The surface this binder covers, on a HAD family phosphatase from Bacteroidales, runs from a helical patch rich in phenylalanine to a set of loops that mix acidic residues with leucine and proline.

Target sequence: MRTDIDAVFTDFGGVLLHLDFERCFDTFHRLGAETPKEILFKSPEFVRLMRNLETGQIDDDDFFNGLRDLLHIRADNTQMRSAWNTIIGTVPEYKLKVIREIRRHHRLYMVSNTNAPHFDYTRQTLFRGEGLTVDDYFDKLYLSHEIHAVKPEEEFYLKILNDSGENPSRSIFLDDLPANIQGAEKAGFKAYLIDPEEDLRKKITEILA

The starting design, a helical minibinder of 67 residues: LENMSIEELLAKAPDADEEELVEIIYLILKKLGVDTTKEQIRRLKKYIKSKESKTKVYFIVFYIEFF

Predicted structure:
């Protein structure tokens, strides 16, 4: 294990979590949204709703009310929440073992652009084996809707460093999007781009060797 | 392709080969003001499972914009 690293900050979606876009849009279609992909694509209203949800500026009901109106469907907010959350897939068992091994030697943080309904669902349904929760796997979770900032904005990186007290030059940052990696590098992190399809165990072994 | 609108680019997607589809997605993202690379688009094409080229365009754009 490297002795020049104190902490690892890892993205969630695409690195640990599988996102199922097809299932999510198929579910909205079954609820009556005739062409949900086309309606939401380039929709200024959808972009505004997503940005507000992602930064915690609106609550779940405001988001679902806006999304229901935009999709022209009758679903209630229980159905909207259920459909919205179908994008949340699984974290493969081997990845849970990888992050537990990381945490044996380093402080471990999650850093995610996410939203309250997705992460409430994550807390309820993922990381639950052996009587555990997501909070048992990480020293802290830095979620965009809770800290009111998003990657790759400088404010995100400044907030997580200030709150954690970590030295960025002794910290690894993992993400699958180049812009987020560039933001982490500007903040002084040792940042590594993760391919969602690669063997995470092998990659982490290389990074922490 | 650079002079095409987003709608024209989407209409071309079903007939595009793999590299032309990467170029289409790249140009759509550029027109939306979203910064990325063609290599990242190639990686996301493998990650996002859909048989329909237009659907891949939508999902990759959503992924990069919001995740």
């Amino acid at each position: 294990m490297r002795t020049d690293i104190d902490a690892v900050f890892t993205d969630f979606g695409g690195v640990l979590l599988h996102l199922d876009f097809e299932r999510c849009f198929d579910t909205f279609h079954r609820l009556g949204a005739e062409t949900p992909k086309e309606i939401l694509f380039k929709s200024p209203e959808f972009v505004r709703l997503m940005r507000n949800l992602e930064t915690g500026q609106i609550d779940d009901d405001d988001f679902f009310n806006g999304l229901r109106d935009l999709l022209h469907i009758r679903a209630d907010n229980t159905q909207m929440r259920s459909a919205w959350n179908t994008i949340i897939g699984t974290v493969p068992e081997y990845k849970l073992k990888v992050i537990r091994e990381i945490r044996r030697h380093h402080r471990l943080y999650m850093v995610s652009n996410t939203n309250a309904p997705h992460f409430d669902y994550t807390r309820q349904t993922l990381f639950r084996g052996e009587g555990l929760t997501v909070d048992d796997y990480f020293d802290k979770l830095y979620l965009s809707h809770e800290i009111h900032a998003v990657k790759p904005e400088e404010e995100f990186y400044l907030k997580i460093l200030n709150d954690s007290g970590e030295n960025p030059s002794r910290s690894i940052f993992l993400d699958d999007l180049p812009a987020n990696i560039q933001g982490a590098e500007k903040a002084g992190f040792k940042a590594y781009l993760i391919d969602p399809e690669e063997d995470l165990r092998k990659k982490i072994t290389e990074i922490l060797a | 392709l650079e002079n095409m609108s987003i709608e024209e680019l989407l209409a071309k997607a079903p007939d595009a080969d793999e590299e032309e589809l990467v170029e289409i997605i790249y140009l759509i993202l550029k027109k939306l003001g979203v910064d990325t690379t063609k290599e990242q688009i190639r990686r996301l094409k493998k990650y996002i499972k859909s048989k329909e080229s237009k659907t891949k365009v939508y999902f990759i754009v959503f992924y990069i914009e919001f995740f």

The binder's fourth helix lies across target Phe21, Phe25, Phe41 and Phe46, while its third meets the loops around target Asp176 and Asp195. All structures and outcomes here are computed, not measured. Each trial makes its swaps in the parent sequence, the best binder up to that point.

Is predicted binding diminished by Gln40 to Ala with Phe59 to Tyr? Yes, greatly, and the parent sequence stands. Binder Gln40 hydrogen-bonds to the backbone of target Asp176, which an alanine side chain cannot do, and binder Phe59 rests against target Phe21 and Phe25. The variant cannot be placed reliably, so its contacts offer no explanation.

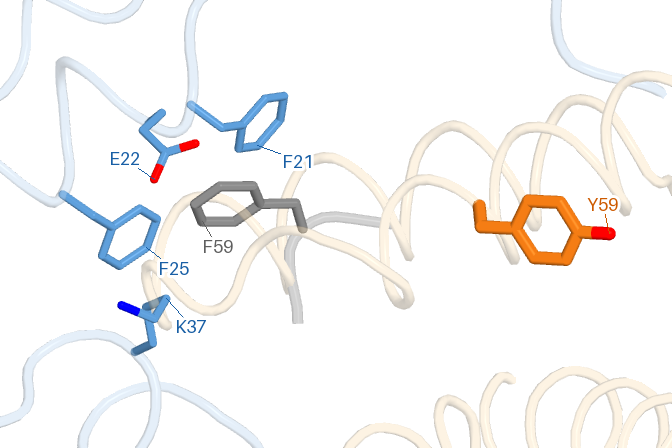
Phe59 to Tyr, overlaid on the parent's pose, with the old side chain gray, the new one orange, and target Phe21, Glu22, Phe25 and Lys37 blue. Only one of the repeated predictions is pictured each time, with dashes for its possible hydrogen bonds; the discussion ignores those that don't recur across predictions.

Is predicted binding preserved when Gln40 to Ala and Phe59 to Tyr come with Tyr47 to Arg? Preserved and improved, and all three enter the parent sequence. Binder position 47 trades a hydrogen bond to the backbone of target Leu19 for a salt bridge with target Asp176. Binder Tyr59 adds a hydrogen bond to target Glu22, and Ala40 stays against target Pro178. Only the arginine separates this trial from the previous one, so it accounts for the turnaround, probably by complementing the acidic loops.

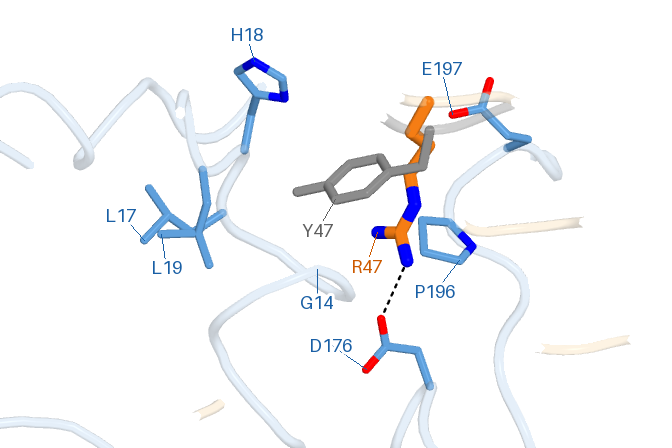
Tyr47 to Arg, with target Leu19, Asp176, Pro196 and Glu197.

Judge Arg43 to Trp with Phe62 to Trp: does predicted binding drop? Yes, it drops steeply, and neither swap is kept. Binder Arg43 forms a salt bridge with target Asp195, impossible for tryptophan, while binder Phe62 sits among the target's phenylalanines. With no dependable model of the complex, we cannot blame either swap alone.

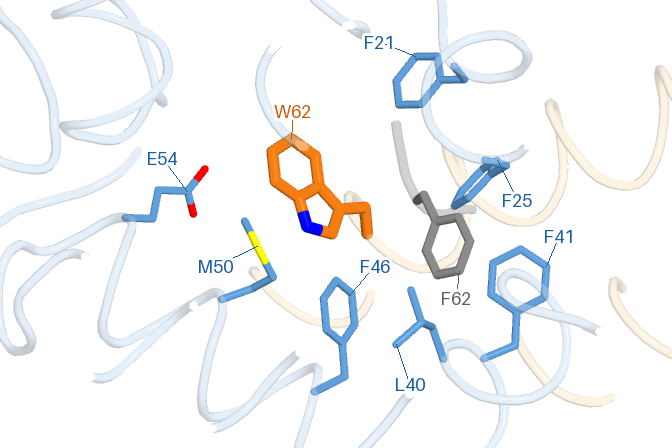
Phe62 to Trp, with target Phe21, Phe25, Phe41 and Phe46.

If the binder carried Phe66 to Met and Phe67 to Arg, would its predicted binding get stronger? No, it would weaken sharply, so both phenylalanines stay. At the binder's tail, Met66 leaves target Val47 and Met50, and Arg67 exchanges packing against target Leu19 and Phe21 for salt bridges with target Asp11 and Asp176. The binder shifts and its Arg43 loses target Asp195. New salt bridges apparently need not repay disturbed packing.

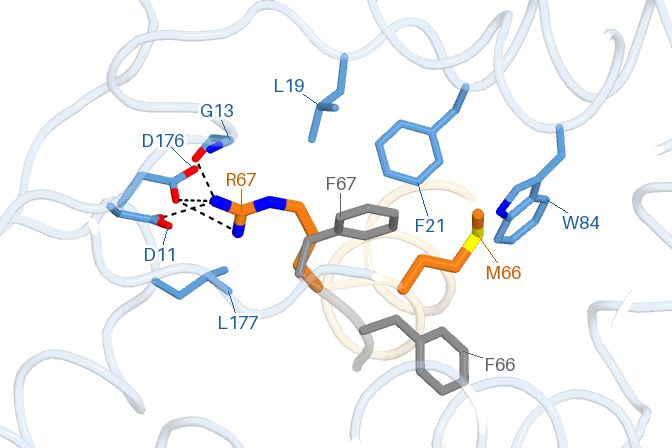
Phe67 to Arg and Phe66 to Met, with target Asp11, Phe21, Trp84 and Asp176.

Is predicted binding diminished by Ser50 to Gly, Thr55 to Asp and Ile60 to Thr? Yes, diminished, and the swaps are dropped. On the fourth helix, Asp55 gains a salt bridge with target Lys37 but comes near the like charge of target Glu22. Binder position 50 only grazes the target and 60 has no lasting contact, before or after. Repulsion or a less stable binder fold could be responsible.

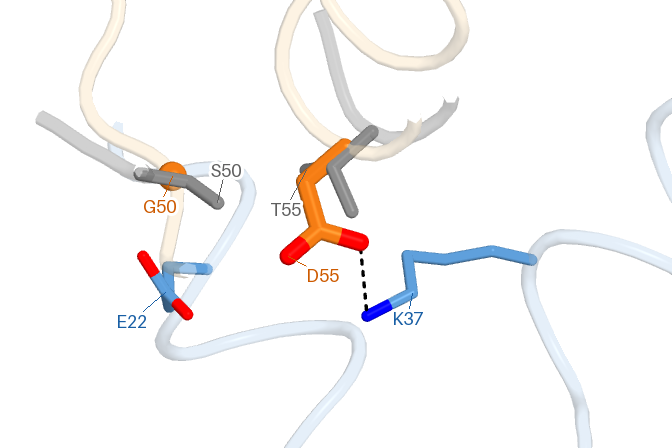
Thr55 to Asp and Ser50 to Gly, with target Glu22 and Lys37.

Is predicted binding preserved with Arg47 to Asn, Tyr63 to Asn and Ile64 to Val? No, it is much reduced, and the parent sequence stands. Target Asp176 loses both its salt bridge with binder Arg47 and its hydrogen bond from binder Tyr63. Asn63 retains only target Phe21, while position 64 remains marginal. The asparagines seem too short to do the same work.

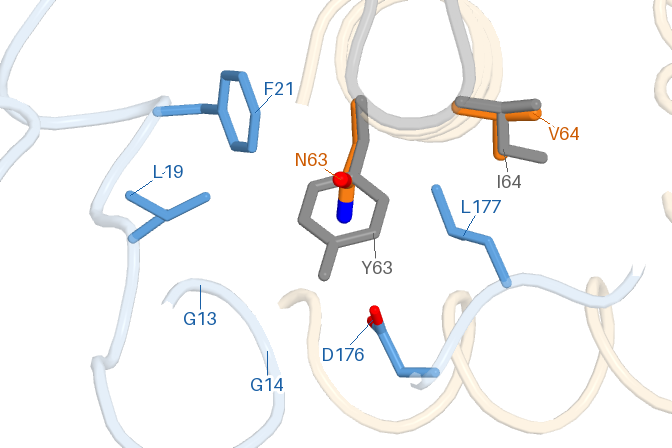
Tyr63 to Asn and Ile64 to Val, with target Phe21, Asp176 and Leu177.

Consider Ala40 to Asn, Arg47 to Tyr and Phe66 to Tyr: does predicted binding drop? Yes, a long way, and nothing carries forward. No trustworthy pose emerges. Removing the charge that pairs binder position 47 with target Asp176 is a plausible cause, though polar additions beside target Pro178 and Val47 may also matter.

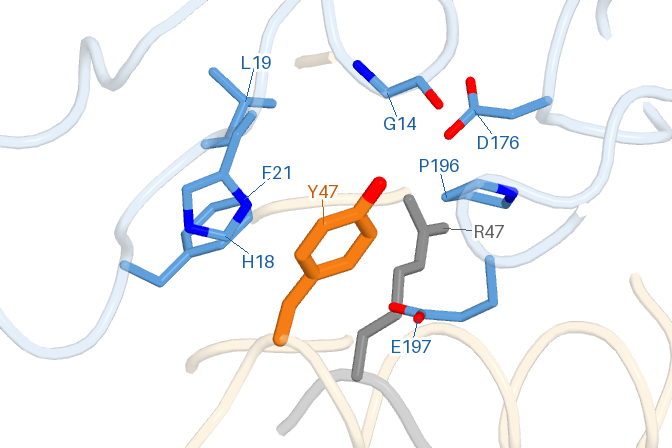
Arg47 to Tyr, with target Leu19, Asp176, Pro196 and Glu197.

If the binder carried Leu32 to Arg and Phe62 to Trp, would its predicted binding get stronger? Yes, it would, and both join the parent sequence. On the second helix, Leu32 has no consistent partner, whereas Arg32 lies against target Phe41 and hydrogen-bonds to its backbone. Binder Trp62 stays in the aromatic patch, giving up target Phe21 and reaching target Lys37. The same tryptophan fared badly alongside Arg43 to Trp, so its own contribution is uncertain.

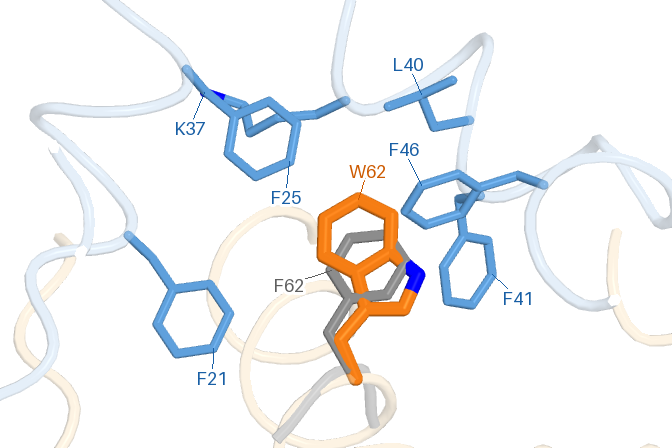
Phe62 to Trp, with target Phe25, Lys37, Leu40, Phe41 and Phe46.

Is predicted binding diminished by Arg43 to Trp, Ile48 to Phe and Lys49 to Arg? No, it is enhanced, and the parent sequence takes all three. Binder Trp43 forfeits the salt bridge to target Asp195 but spreads over target Pro178, Leu193, Ile194 and Asp195, and hydrogen-bonds to the backbone of target Asp176. In the binder's loop, Arg49 gains a salt bridge with target Glu197; binder position 48 still has no regular contact. Trp43 and Trp62 now coexist although the pair lost earlier, which suggests that their value depends on the surrounding sequence.

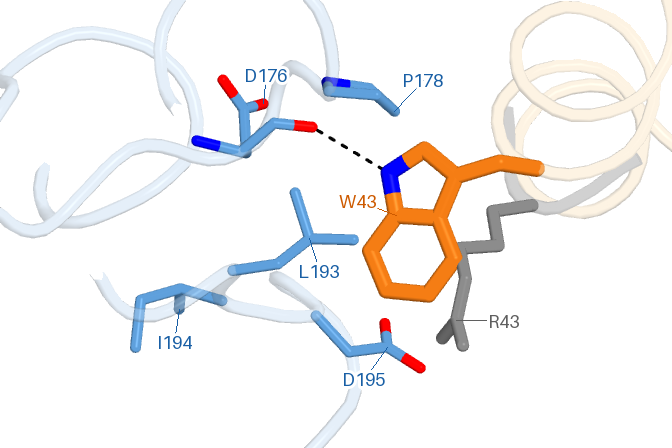
Arg43 to Trp, with target Asp176, Pro178, Leu193, Ile194 and Asp195.

Is predicted binding preserved with Arg32 to Tyr, Trp43 to Arg and Val61 to Tyr? No, it is heavily reduced, and the swaps are discarded. Binder Arg32 and Val61 both touch target Phe41, where tyrosines might crowd each other, and position 43 gives up the broad ring covering target Pro178 and Leu193. These are guesses, since the variant's placement is uncertain.

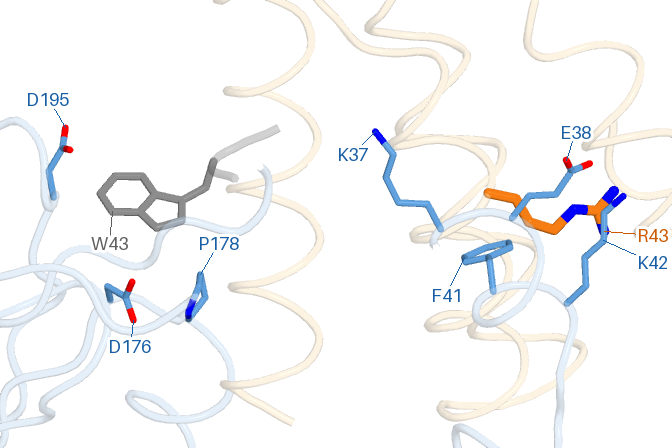
Trp43 to Arg, overlaid on the parent's pose, with target Asp176, Pro178 and Asp195.

Judge Leu10 to Ile, Ile28 to Phe and Trp62 to Tyr: does predicted binding drop? Yes, severely, leaving the parent sequence unchanged. The original residues converge on target Phe41 from the first, second and fourth helices. Reshaping them together may spoil that fit, but there is no reliable pose to confirm it.

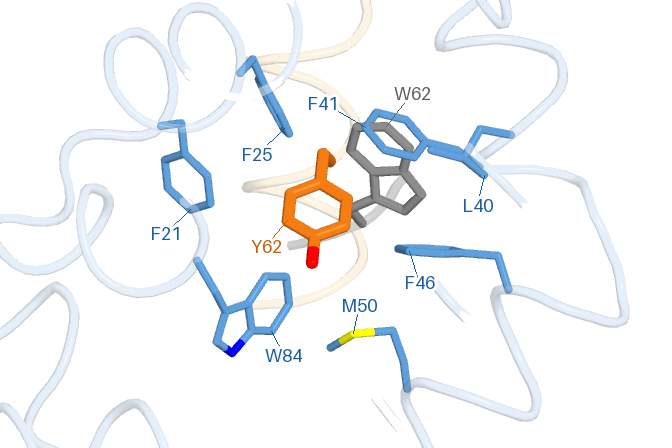
Trp62 to Tyr, with target Phe25, Leu40, Phe41 and Phe46.

Would Val61 to Glu with Phe67 to Ile make predicted binding stronger? No, it would weaken greatly, and neither is kept. Glutamate puts a charge where binder Val61 meets the ring of target Phe41, and isoleucine removes the ring that lies against target Leu19 and Phe21. Either could be costly, though the new contacts cannot be modelled with confidence.

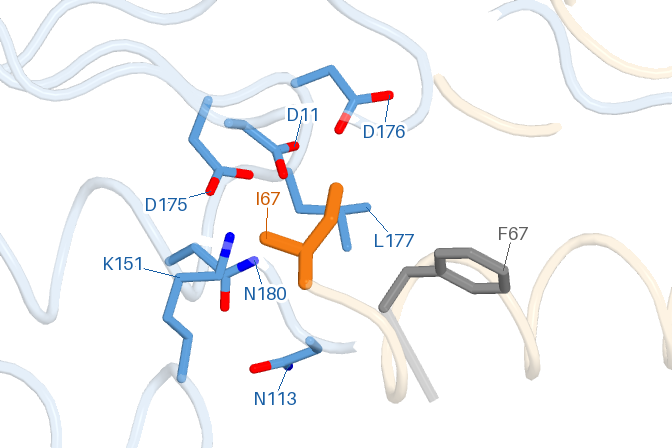
Phe67 to Ile, overlaid on the parent's pose, with target Asn113, Lys151, Asp176 and Asn180.

Is predicted binding diminished by Glu7 to Lys with Leu10 to Ile? Yes, drastically, so the first helix stays as it is. Binder Glu7 forms a salt bridge with target Lys42, which lysine would be expected to repel. Isoleucine, branched close to the backbone, may suit the helix or target Phe41 less well. The variant has no dependable pose to help separate these ideas.

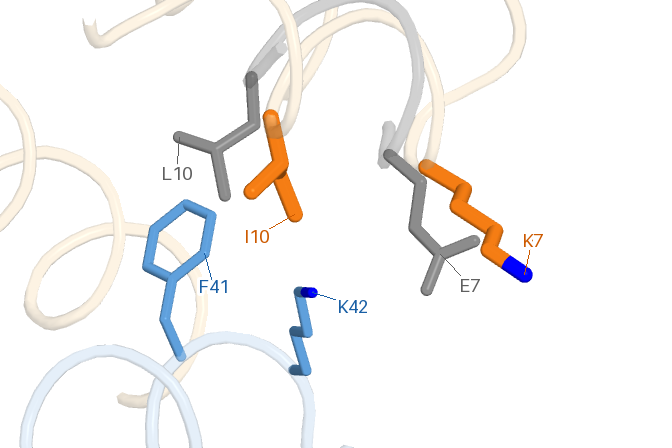
Leu10 to Ile and Glu7 to Lys, overlaid on the parent's pose, with target Phe41 and Lys42.

Is predicted binding preserved with Leu44 to Tyr and Tyr63 to Gln? No, it is far lower, and both are set aside. Binder position 44 touches target Leu177 either way. Gln63 keeps target Phe21 but loses target Leu177 and the hydrogen bond to target Asp176. As with asparagine, an amide seems a poor substitute for a ring that both packs and positions a hydroxyl.

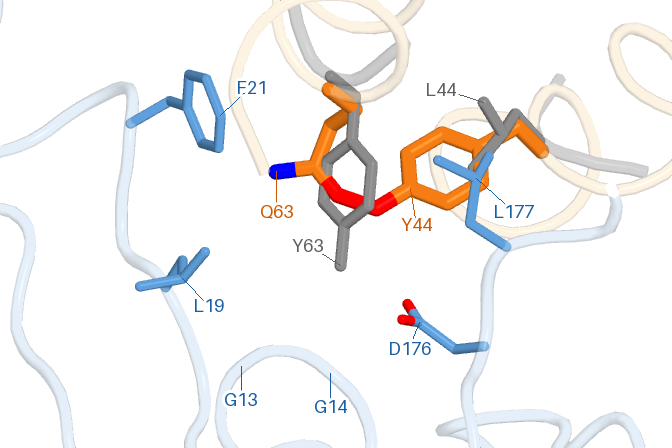
Tyr63 to Gln and Leu44 to Tyr, with target Phe21, Asp176 and Leu177.

Take Glu7 to Lys, Leu44 to Trp and Lys51 to Tyr: does predicted binding drop? Yes, sharply, and the parent sequence stands. Binder Lys7 loses the salt bridge with target Lys42, and position 51 still only brushes target Glu22. Binder Trp44 keeps target Leu177 and adds target Pro196 and a hydrogen bond to the backbone of target Asp176. The charge reversal is again suspect, but it is not isolated.

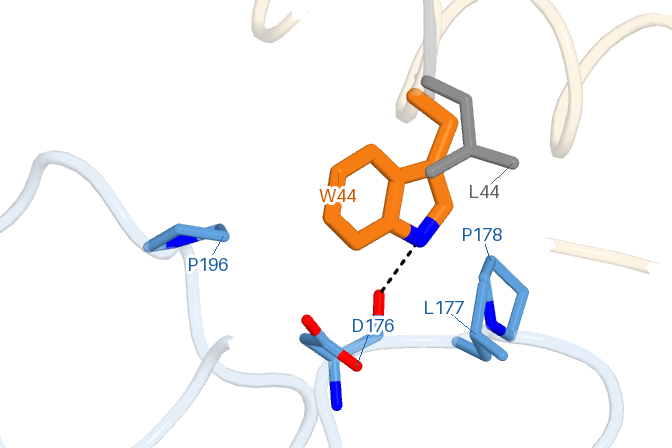
Leu44 to Trp, with target Asp176, Leu177, Pro178 and Pro196.

If the binder carried Trp43 to Leu, Trp62 to Met and Tyr63 to Lys, would its predicted binding get stronger? No, it would be far weaker, and none is retained. Binder Leu43 loses hold of the target's loops, Met62 no longer reaches target Leu40 or Phe41, and the binder shifts. Lys63 does form a salt bridge with target Asp176, apparently too little return for the lost aromatic surface.

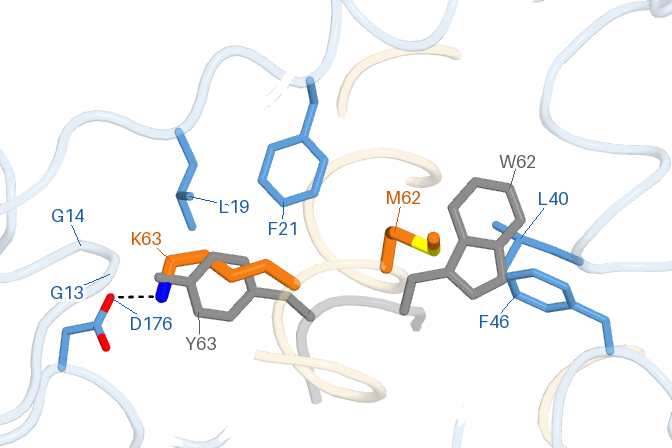
Tyr63 to Lys and Trp62 to Met, with target Phe21, Leu40, Phe46 and Asp176.

Is predicted binding diminished by Leu44 to Trp with Val61 to Met? Yes, greatly, and both are rejected. Binder Trp44 again adds contacts with target Asp176 and Pro196, and Met61 still meets target Phe41. However, binder Val57 loses target Phe41 and binder Trp62 loses target Phe46. The larger side chains may unsettle their neighbours, so added contacts need not mean a better fit.

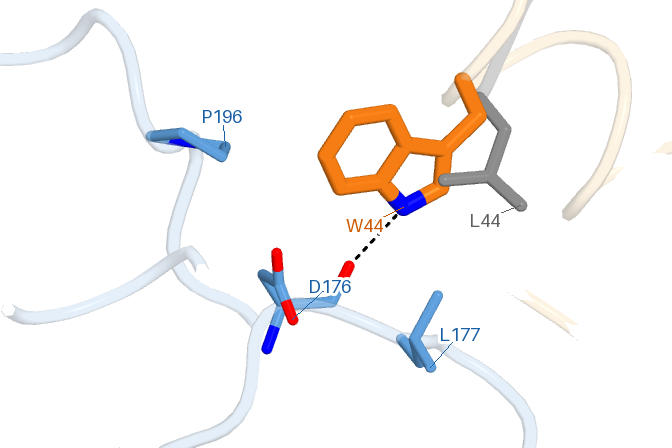
Leu44 to Trp, with target Asp176, Leu177 and Pro196.

The best design overall comes from the ninth trial. It carries Leu32 to Arg, Gln40 to Ala, Arg43 to Trp, Tyr47 to Arg, Ile48 to Phe, Lys49 to Arg, Phe59 to Tyr and Phe62 to Trp. Its interface is modelled with confidence, and its predicted binding is far better than the starting design's.

Its sequence: LENMSIEELLAKAPDADEEELVEIIYLILKKRGVDTTKEAIRWLKKRFRSKESKTKVYYIVWYIEFF

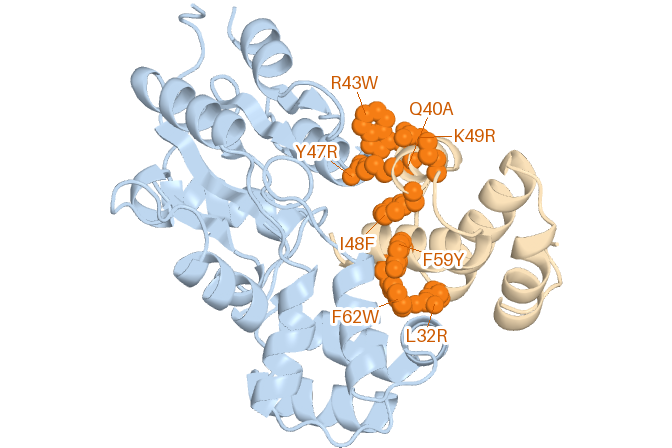
The whole final complex, with the target pale blue, the binder pale orange, and side chains that differ from the start as orange spheres.

So what does this target want from a binder? Over its phenylalanine patch, the predictions favor aromatic side chains: binder Tyr59, Trp62, Tyr63, Phe66 and Phe67. Around target Phe41 they favor modest hydrophobic residues, binder Leu10, Ile28 and Val61, with Arg32 reaching the target's backbone.

At the loops, they favor binder Arg47 and Tyr63 engaging target Asp176, the arginine having the most direct evidence. Beside them sit a broad Trp43, a small Ala40 and a medium-sized Leu44. At the edges, the favored design pairs binder Glu7 with target Lys42 and binder Arg49 with target Glu197.

The predictions disfavor variants that remove the rings at binder positions 63, 66 and 67, enlarge 44 or 61, neutralize 47 or reverse the charge at 7. Because these swaps come in groups, most of this describes combinations: a side chain that loses in one setting can belong to a better design in another.